# Side-chain changes in a minibinder against Bacillus subtilis YoaO

A loop tyrosine stands out at this site on YoaO, an uncharacterized protein from Bacillus subtilis. Its ring offers a packing surface on a face rich in acidic residues.

Target sequence, possibly a single domain of the protein: KYEGSGKSGLWMSNLEKSDKTSIGPNYFLNLYWQGSKKEEKWTVVERITLYVDGEKYQDDNVDEYDLSEYTGDEMPGGGRMEDHISTFDYMPEDEVIGHDVLVKVEWRTGQKKQTEAIKLHKKPWYKK

Starting binder, a helical design of 81 residues: SEDEEKLEGLLEDLKSAIANARKRLTVKNIQNLSRSYKRLARRLHKFMKKFGGEESAQRLIDESMRVAEEGEELIEEIMNQ

Predicted complex (target, then binder):
């Protein structure tokens, strides 16, 4: 499974295999805030870009991700809010697995805009 | 209002994504359909918490729910082939 953390310590990301396989094996991207809960509620992700082998592969810049909305709380009437960002659903396995994968995150906390690249590494199955 | 304009924009995005996926079933169109659906659903949830019960907001809520349901059903049809 591909995973990585940003050098700032503020983000962790991974590729997760979808349980929907009618189009063949496919993956989506998870992005987890790792900073303080106090800062989380003032943090907005403005853009997420995925690079595969140095080429732009997916770009999510149409709407913002307000981390205060990712509570994990139970919703009225059932179901649960997500507790982290997930995006780029249904990426075919052969287009991402076995490749160099890098996630670029552009965000702001309060008025402070920041950017960071996260390199995703395949973790050996025998080592944790 | 600003909240209404944001929801309306996401609604139009999902309508377009649905139309594109029905016209041509490509991986790109499936990806955009899923992304557009998730954006609308989350924003609609927030909108309903803030404006649920207000008569002036009900038409937009009802339309957004209808289109979100259509998007979800189309995704299920595609992924259950």
């Amino acid at each position: 499974k591909y995973e990585g953390s940003g050098k700032s310590g503020l983000w962790m990301s991974n590729l997760e295999k979808s349980d929907k396989t009618s189009i063949g094996p496919n993956y989506f991207l998870n992005l987890y805030w790792q900073g303080s809960k106090k800062e989380e509620k003032w943090t907005v992700v403005e853009r997420i870009t995925l690079y595969v082998d140095g080429e732009k592969y997916q770009d999510d810049n149409v709407d913002e991700y307000d981390l205060s909305e990712y509570t994990g709380d139970e919703m009225p009437g059932g179901g649960r809010m997500e507790d982290h960002i997930s995006t780029f659903d249904y990426m075919p396995e052969d287009e991402v697995i076995g490749h160099d994968v890098l996630v670029k995150v552009e965000w702001r906390t309060g008025q402070k805009k920041q950017t960071e690249a996260i390199k995703l590494h395949k973790k050996p199955w025998y080592k944790k | 209002s600003e909240d209404e304009e944001k929801l309306e924009g996401l609604l139009e995005d999902l309508k377009s994504a649905i139309a594109n996926a029905r016209k041509r079933l490509t991986v790109k169109n499936i990806q955009n359909l899923s992304r557009s659906y998730k954006r609308l659903a989350r924003r609609l949830h927030k909108f309903m918490k803030k404006f649920g019960g207000e008569e002036s907001a009900q038409r937009l809520i009802d339309e957004s729910m209808r289109v979100a349901e259509e998007g979800e059903e189309l995704i299920e049809e595609i992924m259950n082939q």

All structures and binding effects here are computed, not measured. Binder helix 2 initially makes most of the contacts, while the end of helix 3 also reaches that target tyrosine, Tyr90. Each candidate makes one change to the best binder so far, called the reference, and is compared with it.

## 1. p.Ile75Trp

Binder Ile75, on helix 3, only grazes target Tyr90. The predicted verdict on tryptophan is that it destabilizes binding, so isoleucine stays. Trp75 rests against target Lys20, but binder Gln31 and Ser34 stop packing against Tyr90, suggesting that the bulky ring disturbs its neighbours.

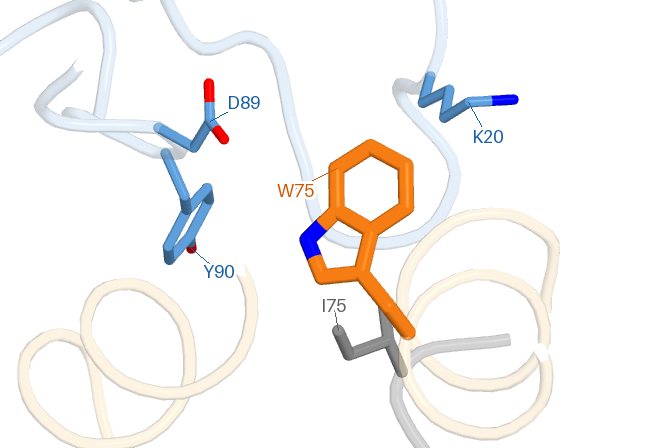
p.Ile75Trp with target Lys20, Asp89 and Tyr90, showing the old side chain in gray, the new in orange and target residues in blue. Each close-up shows one of several predicted models, with close polar atoms joined by dashes; only those that persist from model to model count as bonds in the text.

## 2. p.Ser34Glu

Binder Ser34, on helix 2, hydrogen-bonds to target Asp89 and lies against Tyr90. In the model, the glutamate variant binds less strongly than the reference, and it is dropped. Glu34 cannot be placed reliably, though a longer, negative side chain plausibly fits poorly beside Asp89.

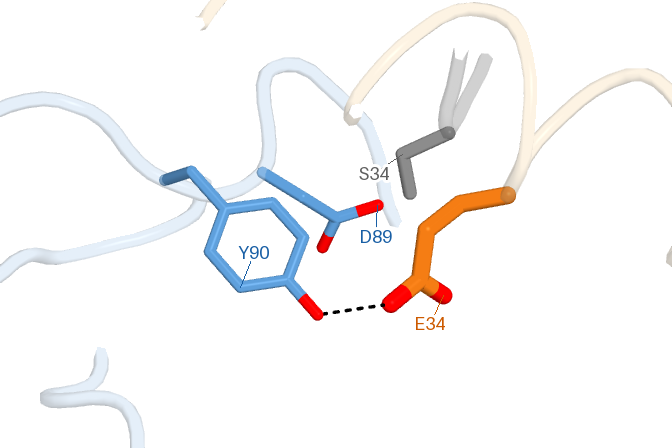
p.Ser34Glu with target Asp89 and Tyr90.

## 3. p.Ile30Val

Binder Ile30, on helix 2, leans on target Tyr90. With the smaller valine, predicted binding is on par with the reference, which stands. Val30 still reaches the ring as the binder shifts position, which may explain the tolerance.

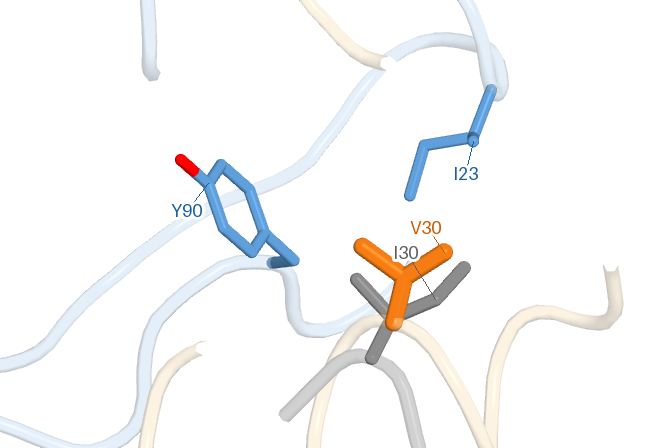
p.Ile30Val with target Ile23 and Tyr90.

## 4. p.Ile75Leu

Leucine replaces binder Ile75, which brushes target Tyr90. Binding is expected to persist unchanged, and the reference is kept. Leu75 makes equally marginal contact, so a side chain of the same size apparently alters little.

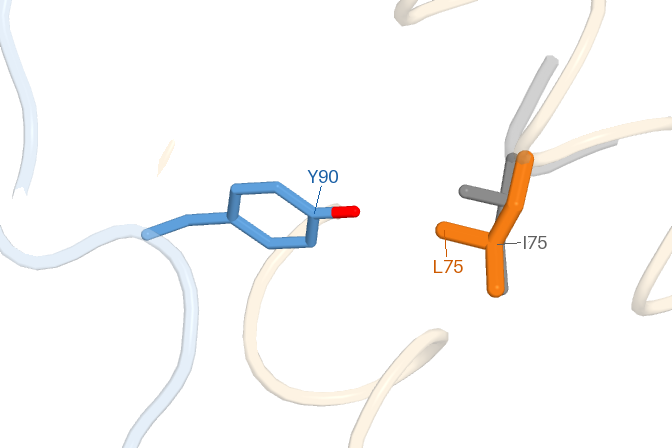
p.Ile75Leu with target Tyr90.

## 5. p.Glu72His

Binder Glu72, on helix 3, has no lasting contact with the target. The computed consequence of histidine for complex formation is a gain, and this candidate becomes the reference. His72 lies along target Gly77, Gly78 and Gly79 and hydrogen-bonds to the Gly77 backbone. Glycines leave the main chain accessible, which likely suits a flat, polar ring.

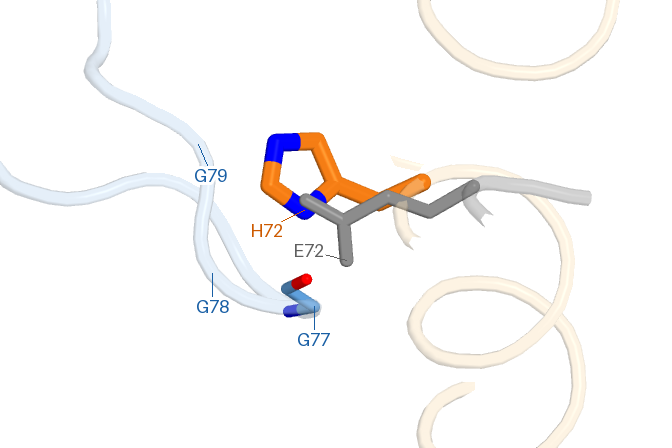
p.Glu72His with target Gly77, Gly78 and Gly79.

## 6. p.Arg35Leu

Binder Arg35, on helix 2, hydrogen-bonds to target Gln58. The change to leucine boosts predicted affinity and is carried forward with His72. Leu35 settles against target Asp60 and Phe88, while binder Gln31 gains a hydrogen bond to target Tyr57. Nonpolar packing seems worth more here than a positive charge, despite the acidic surroundings.

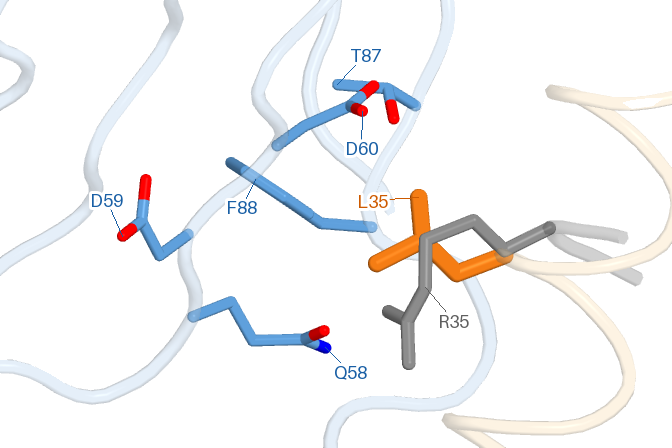
p.Arg35Leu with target Gln58, Asp60 and Phe88.

## 7. p.His45Phe

In the current reference, binder His45 on helix 2 touches target Thr71. The computed verdict on phenylalanine is that it probably destabilizes binding, so histidine remains. Phe45 meets target Asp73, Pro76 and Met81, and a wholly nonpolar ring may be a poor neighbour for the aspartate.

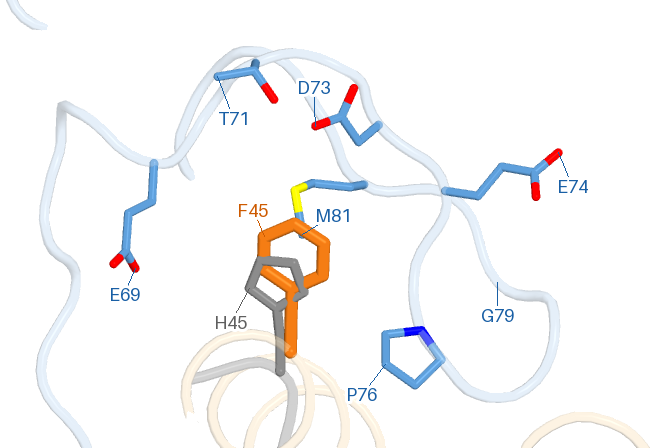
p.His45Phe with target Thr71, Asp73, Pro76 and Met81.

## 8. p.Leu35Met

Binder Leu35 sits against target Asp60 and Phe88. The methionine variant is modelled as binding less strongly than the reference and is set aside. Met35 keeps Phe88 but loses Asp60, and binder Gln31 loses its bond to target Tyr57. Branched leucine may fill this space better than a flexible chain.

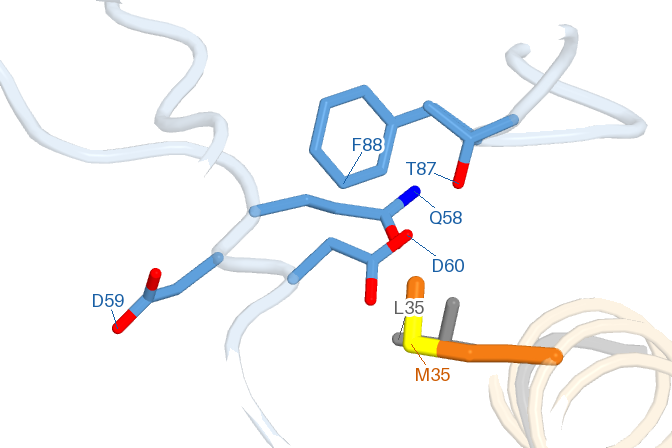
p.Leu35Met with target Asp60 and Phe88.

## 9. p.Leu35Lys

Lysine now replaces binder Leu35 beside target Asp60 and Phe88. Its computed binding is probably weaker than that of the reference, so leucine stays. Lys35 touches Asp60 and hydrogen-bonds to the target Asp59 backbone, but gives up Phe88. As with arginine, polar contact appears not to make up for packing against that ring.

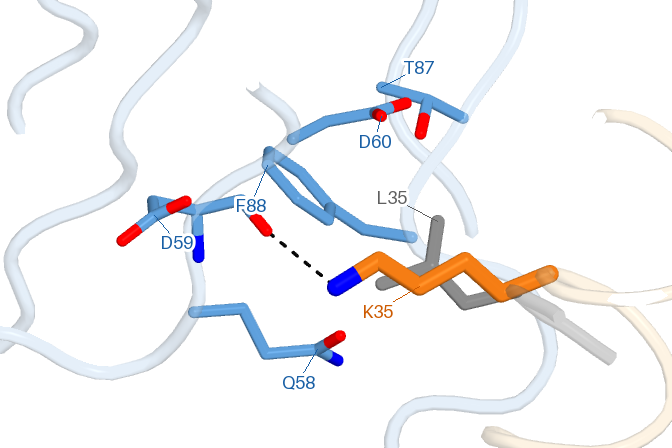
p.Leu35Lys with target Asp59, Asp60 and Phe88.

## 10. p.Gln31Asn

Binder Gln31, on helix 2, rests on target Tyr90 and hydrogen-bonds to its backbone and to target Tyr57. With asparagine, binding is predicted to deteriorate, and glutamine is retained. Asn31 holds Tyr90 and adds a bond to the target Asp89 backbone, but loses Tyr57, presumably because it is one carbon shorter.

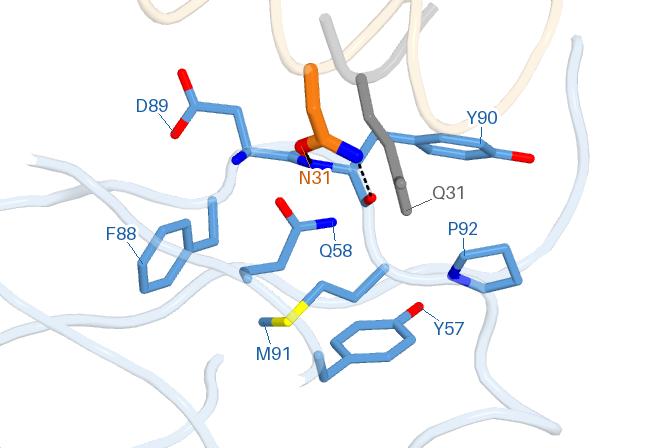
p.Gln31Asn with target Tyr57, Asp89 and Tyr90.

## 11. p.Met79Gln

Binder Met79, near the end of helix 3, contacts target Ile23 and Tyr90. Glutamine makes no clear difference to modelled complex formation, and the reference stands. Gln79 touches target Lys20 and Tyr90 and hydrogen-bonds to Tyr90 and, through backbone, to Ser22. These gains may merely offset the loss of Ile23 and of salt bridges to target Asp63.

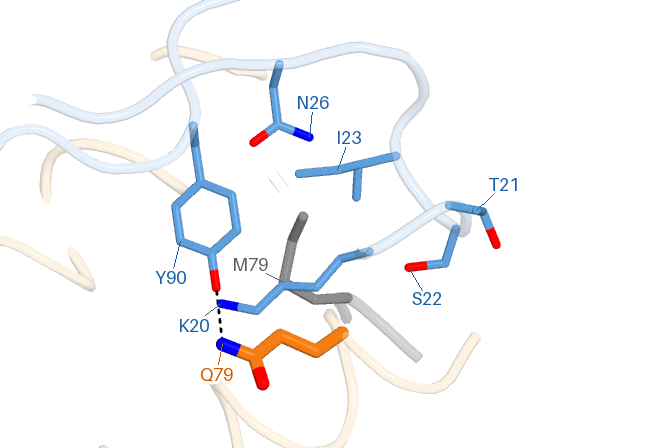
p.Met79Gln with target Lys20, Ser22, Ile23 and Tyr90.

## 12. p.Met79Glu

Glutamate replaces binder Met79, which lies against target Ile23 and Tyr90. The change leaves predicted affinity about the same and is not adopted. Glu79 contacts target Lys20 and Tyr90 and hydrogen-bonds to the latter, apparently an even trade for methionine's packing.

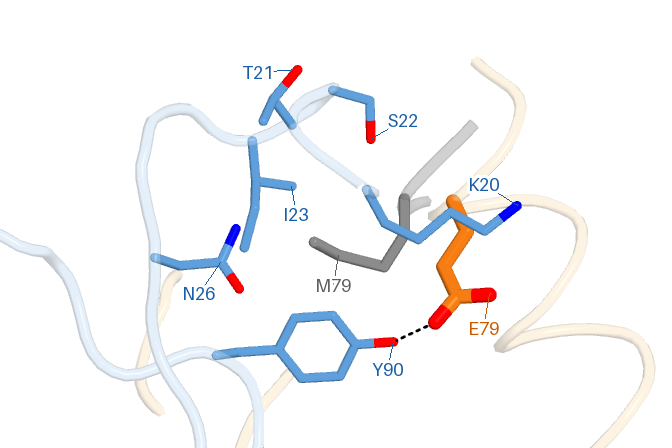
p.Met79Glu with target Lys20, Ile23 and Tyr90.

## 13. p.Met79Asp

Aspartate replaces the same binder methionine at target Ile23 and Tyr90. The predicted verdict is that it stabilizes binding, and Asp79 joins His72 and Leu35 in the reference. It touches target Lys20 and hydrogen-bonds to Tyr90. Glutamate shares its charge and these contacts, so the advantage may lie in a shorter chain that fits without disturbing contacts elsewhere.

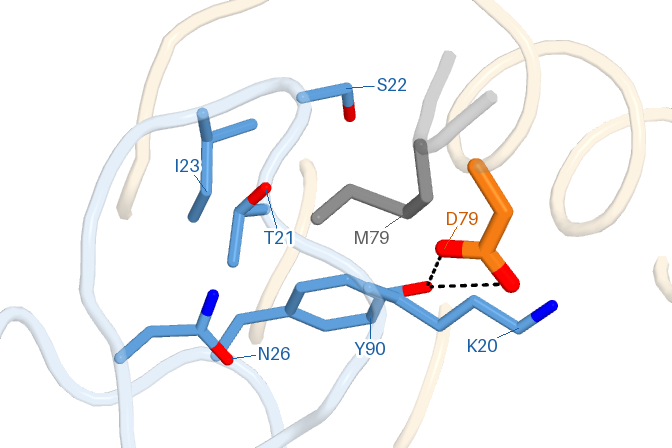
p.Met79Asp with target Lys20, Ile23 and Tyr90.

## 14. p.Lys38Asn

Binder Lys38, on helix 2, forms a salt bridge with target Asp89 and a hydrogen bond to the Ser86 backbone. The asparagine variant seems, by computation, to bind about as strongly as the reference, which is kept. Asn38 only skims target Met75 and Asp89. The contacts do not explain why this costs so little.

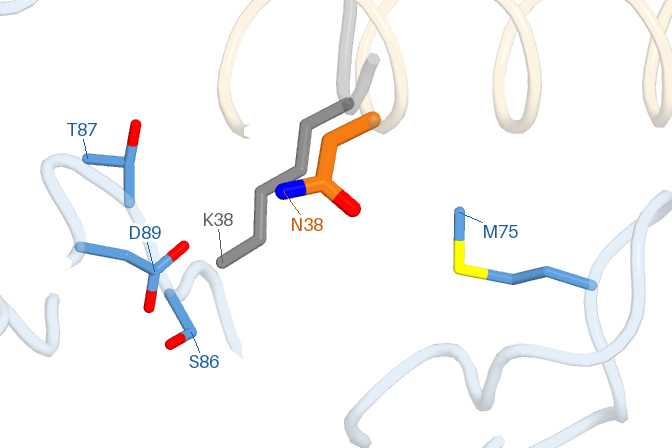
p.Lys38Asn with target Met75, Ser86 and Asp89.

## 15. p.Glu69Tyr

Binder Glu69, on helix 3, lies against target Gly77. With tyrosine, expected binding is on par with the reference, so glutamate stays. Tyr69 reaches target Met75 while binder Ala41 loses touch with it, so one contact may simply replace another.

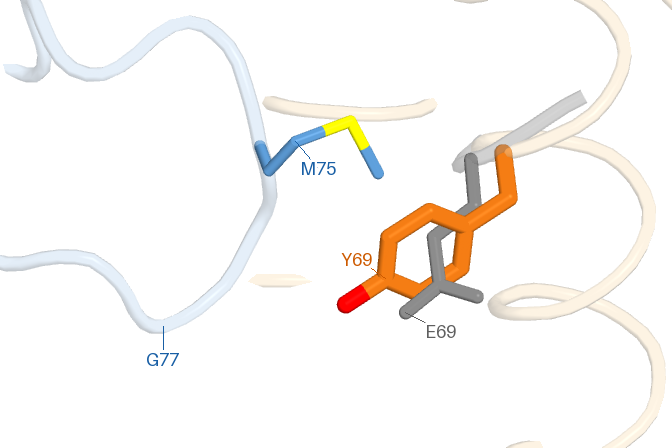
p.Glu69Tyr with target Met75 and Gly77.

## 16. p.Ile30Val

Valine is tried in the updated reference, where binder Ile30 still leans on target Tyr90. Predicted binding persists essentially unchanged, and isoleucine remains. Val30 again holds the ring, suggesting that isoleucine's extra carbon is dispensable.

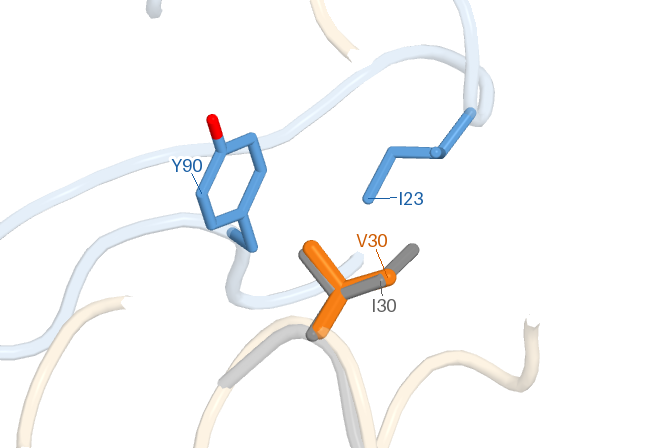
p.Ile30Val beside target Ile23 and Tyr90.

## 17. p.His45Tyr

Binder His45 now rests against target Pro76 and Met81. The modelled consequence of tyrosine for complex formation is a loss, and histidine is kept. Tyr45 retains both contacts, touches target Glu69 and hydrogen-bonds to target Asp73. However, binder Gln31 loses target Tyr57, and binder Leu35 loses target Phe88. Together with phenylalanine, this suggests that a larger ring alters how helix 2 sits.

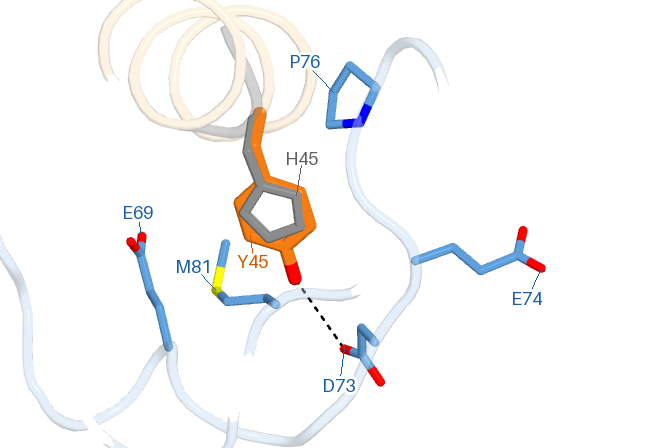
p.His45Tyr with target Glu69, Asp73, Pro76 and Met81.

## What the target wants from a binder

The best design is candidate 13, which combines p.Arg35Leu, p.Glu72His and p.Met79Asp. It is predicted to bind far better than the start, with a confidently modelled interface.

Final sequence: SEDEEKLEGLLEDLKSAIANARKRLTVKNIQNLSLSYKRLARRLHKFMKKFGGEESAQRLIDESMRVAEEGHELIEEIDNQ

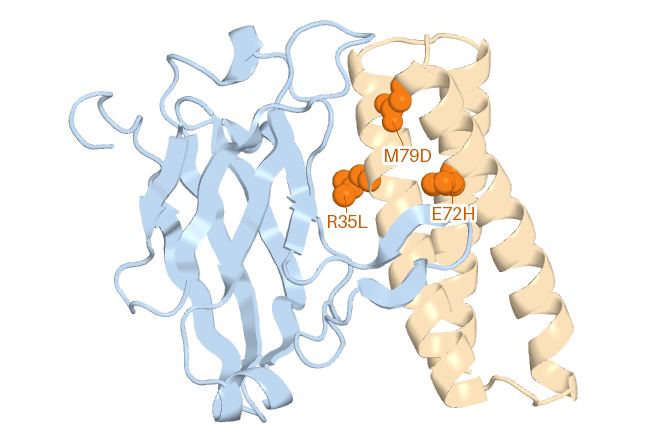
The final complex, with the target pale blue, the binder pale orange and side chains that differ from the start as orange spheres.

The predictions favor an interface carried by binder helix 2. Position 31 prefers glutamine, long enough to span target Tyr57 and Tyr90. Position 34 suits a small serine beside target Asp89, position 35 a branched leucine against target Asp60 and Phe88, and position 45 a compact histidine at target Pro76 and Met81. Binder Arg39, Arg42, Arg43, Lys46 and Lys49 pair with the target's acidic stretch from Asp60 to Glu69, although no candidate tests them.

On helix 3, the predictions favor histidine at 72 against the target's run of glycines, and a short acid at 79 by target Lys20 and Tyr90. Binder positions 30, 38 and 69 tolerate the changes tried, and 75 accepts leucine. The models argue against tryptophan at 75, glutamate at 34, asparagine at 31, methionine at 35 and tyrosine at 45, and less certainly against lysine at 35 and phenylalanine at 45.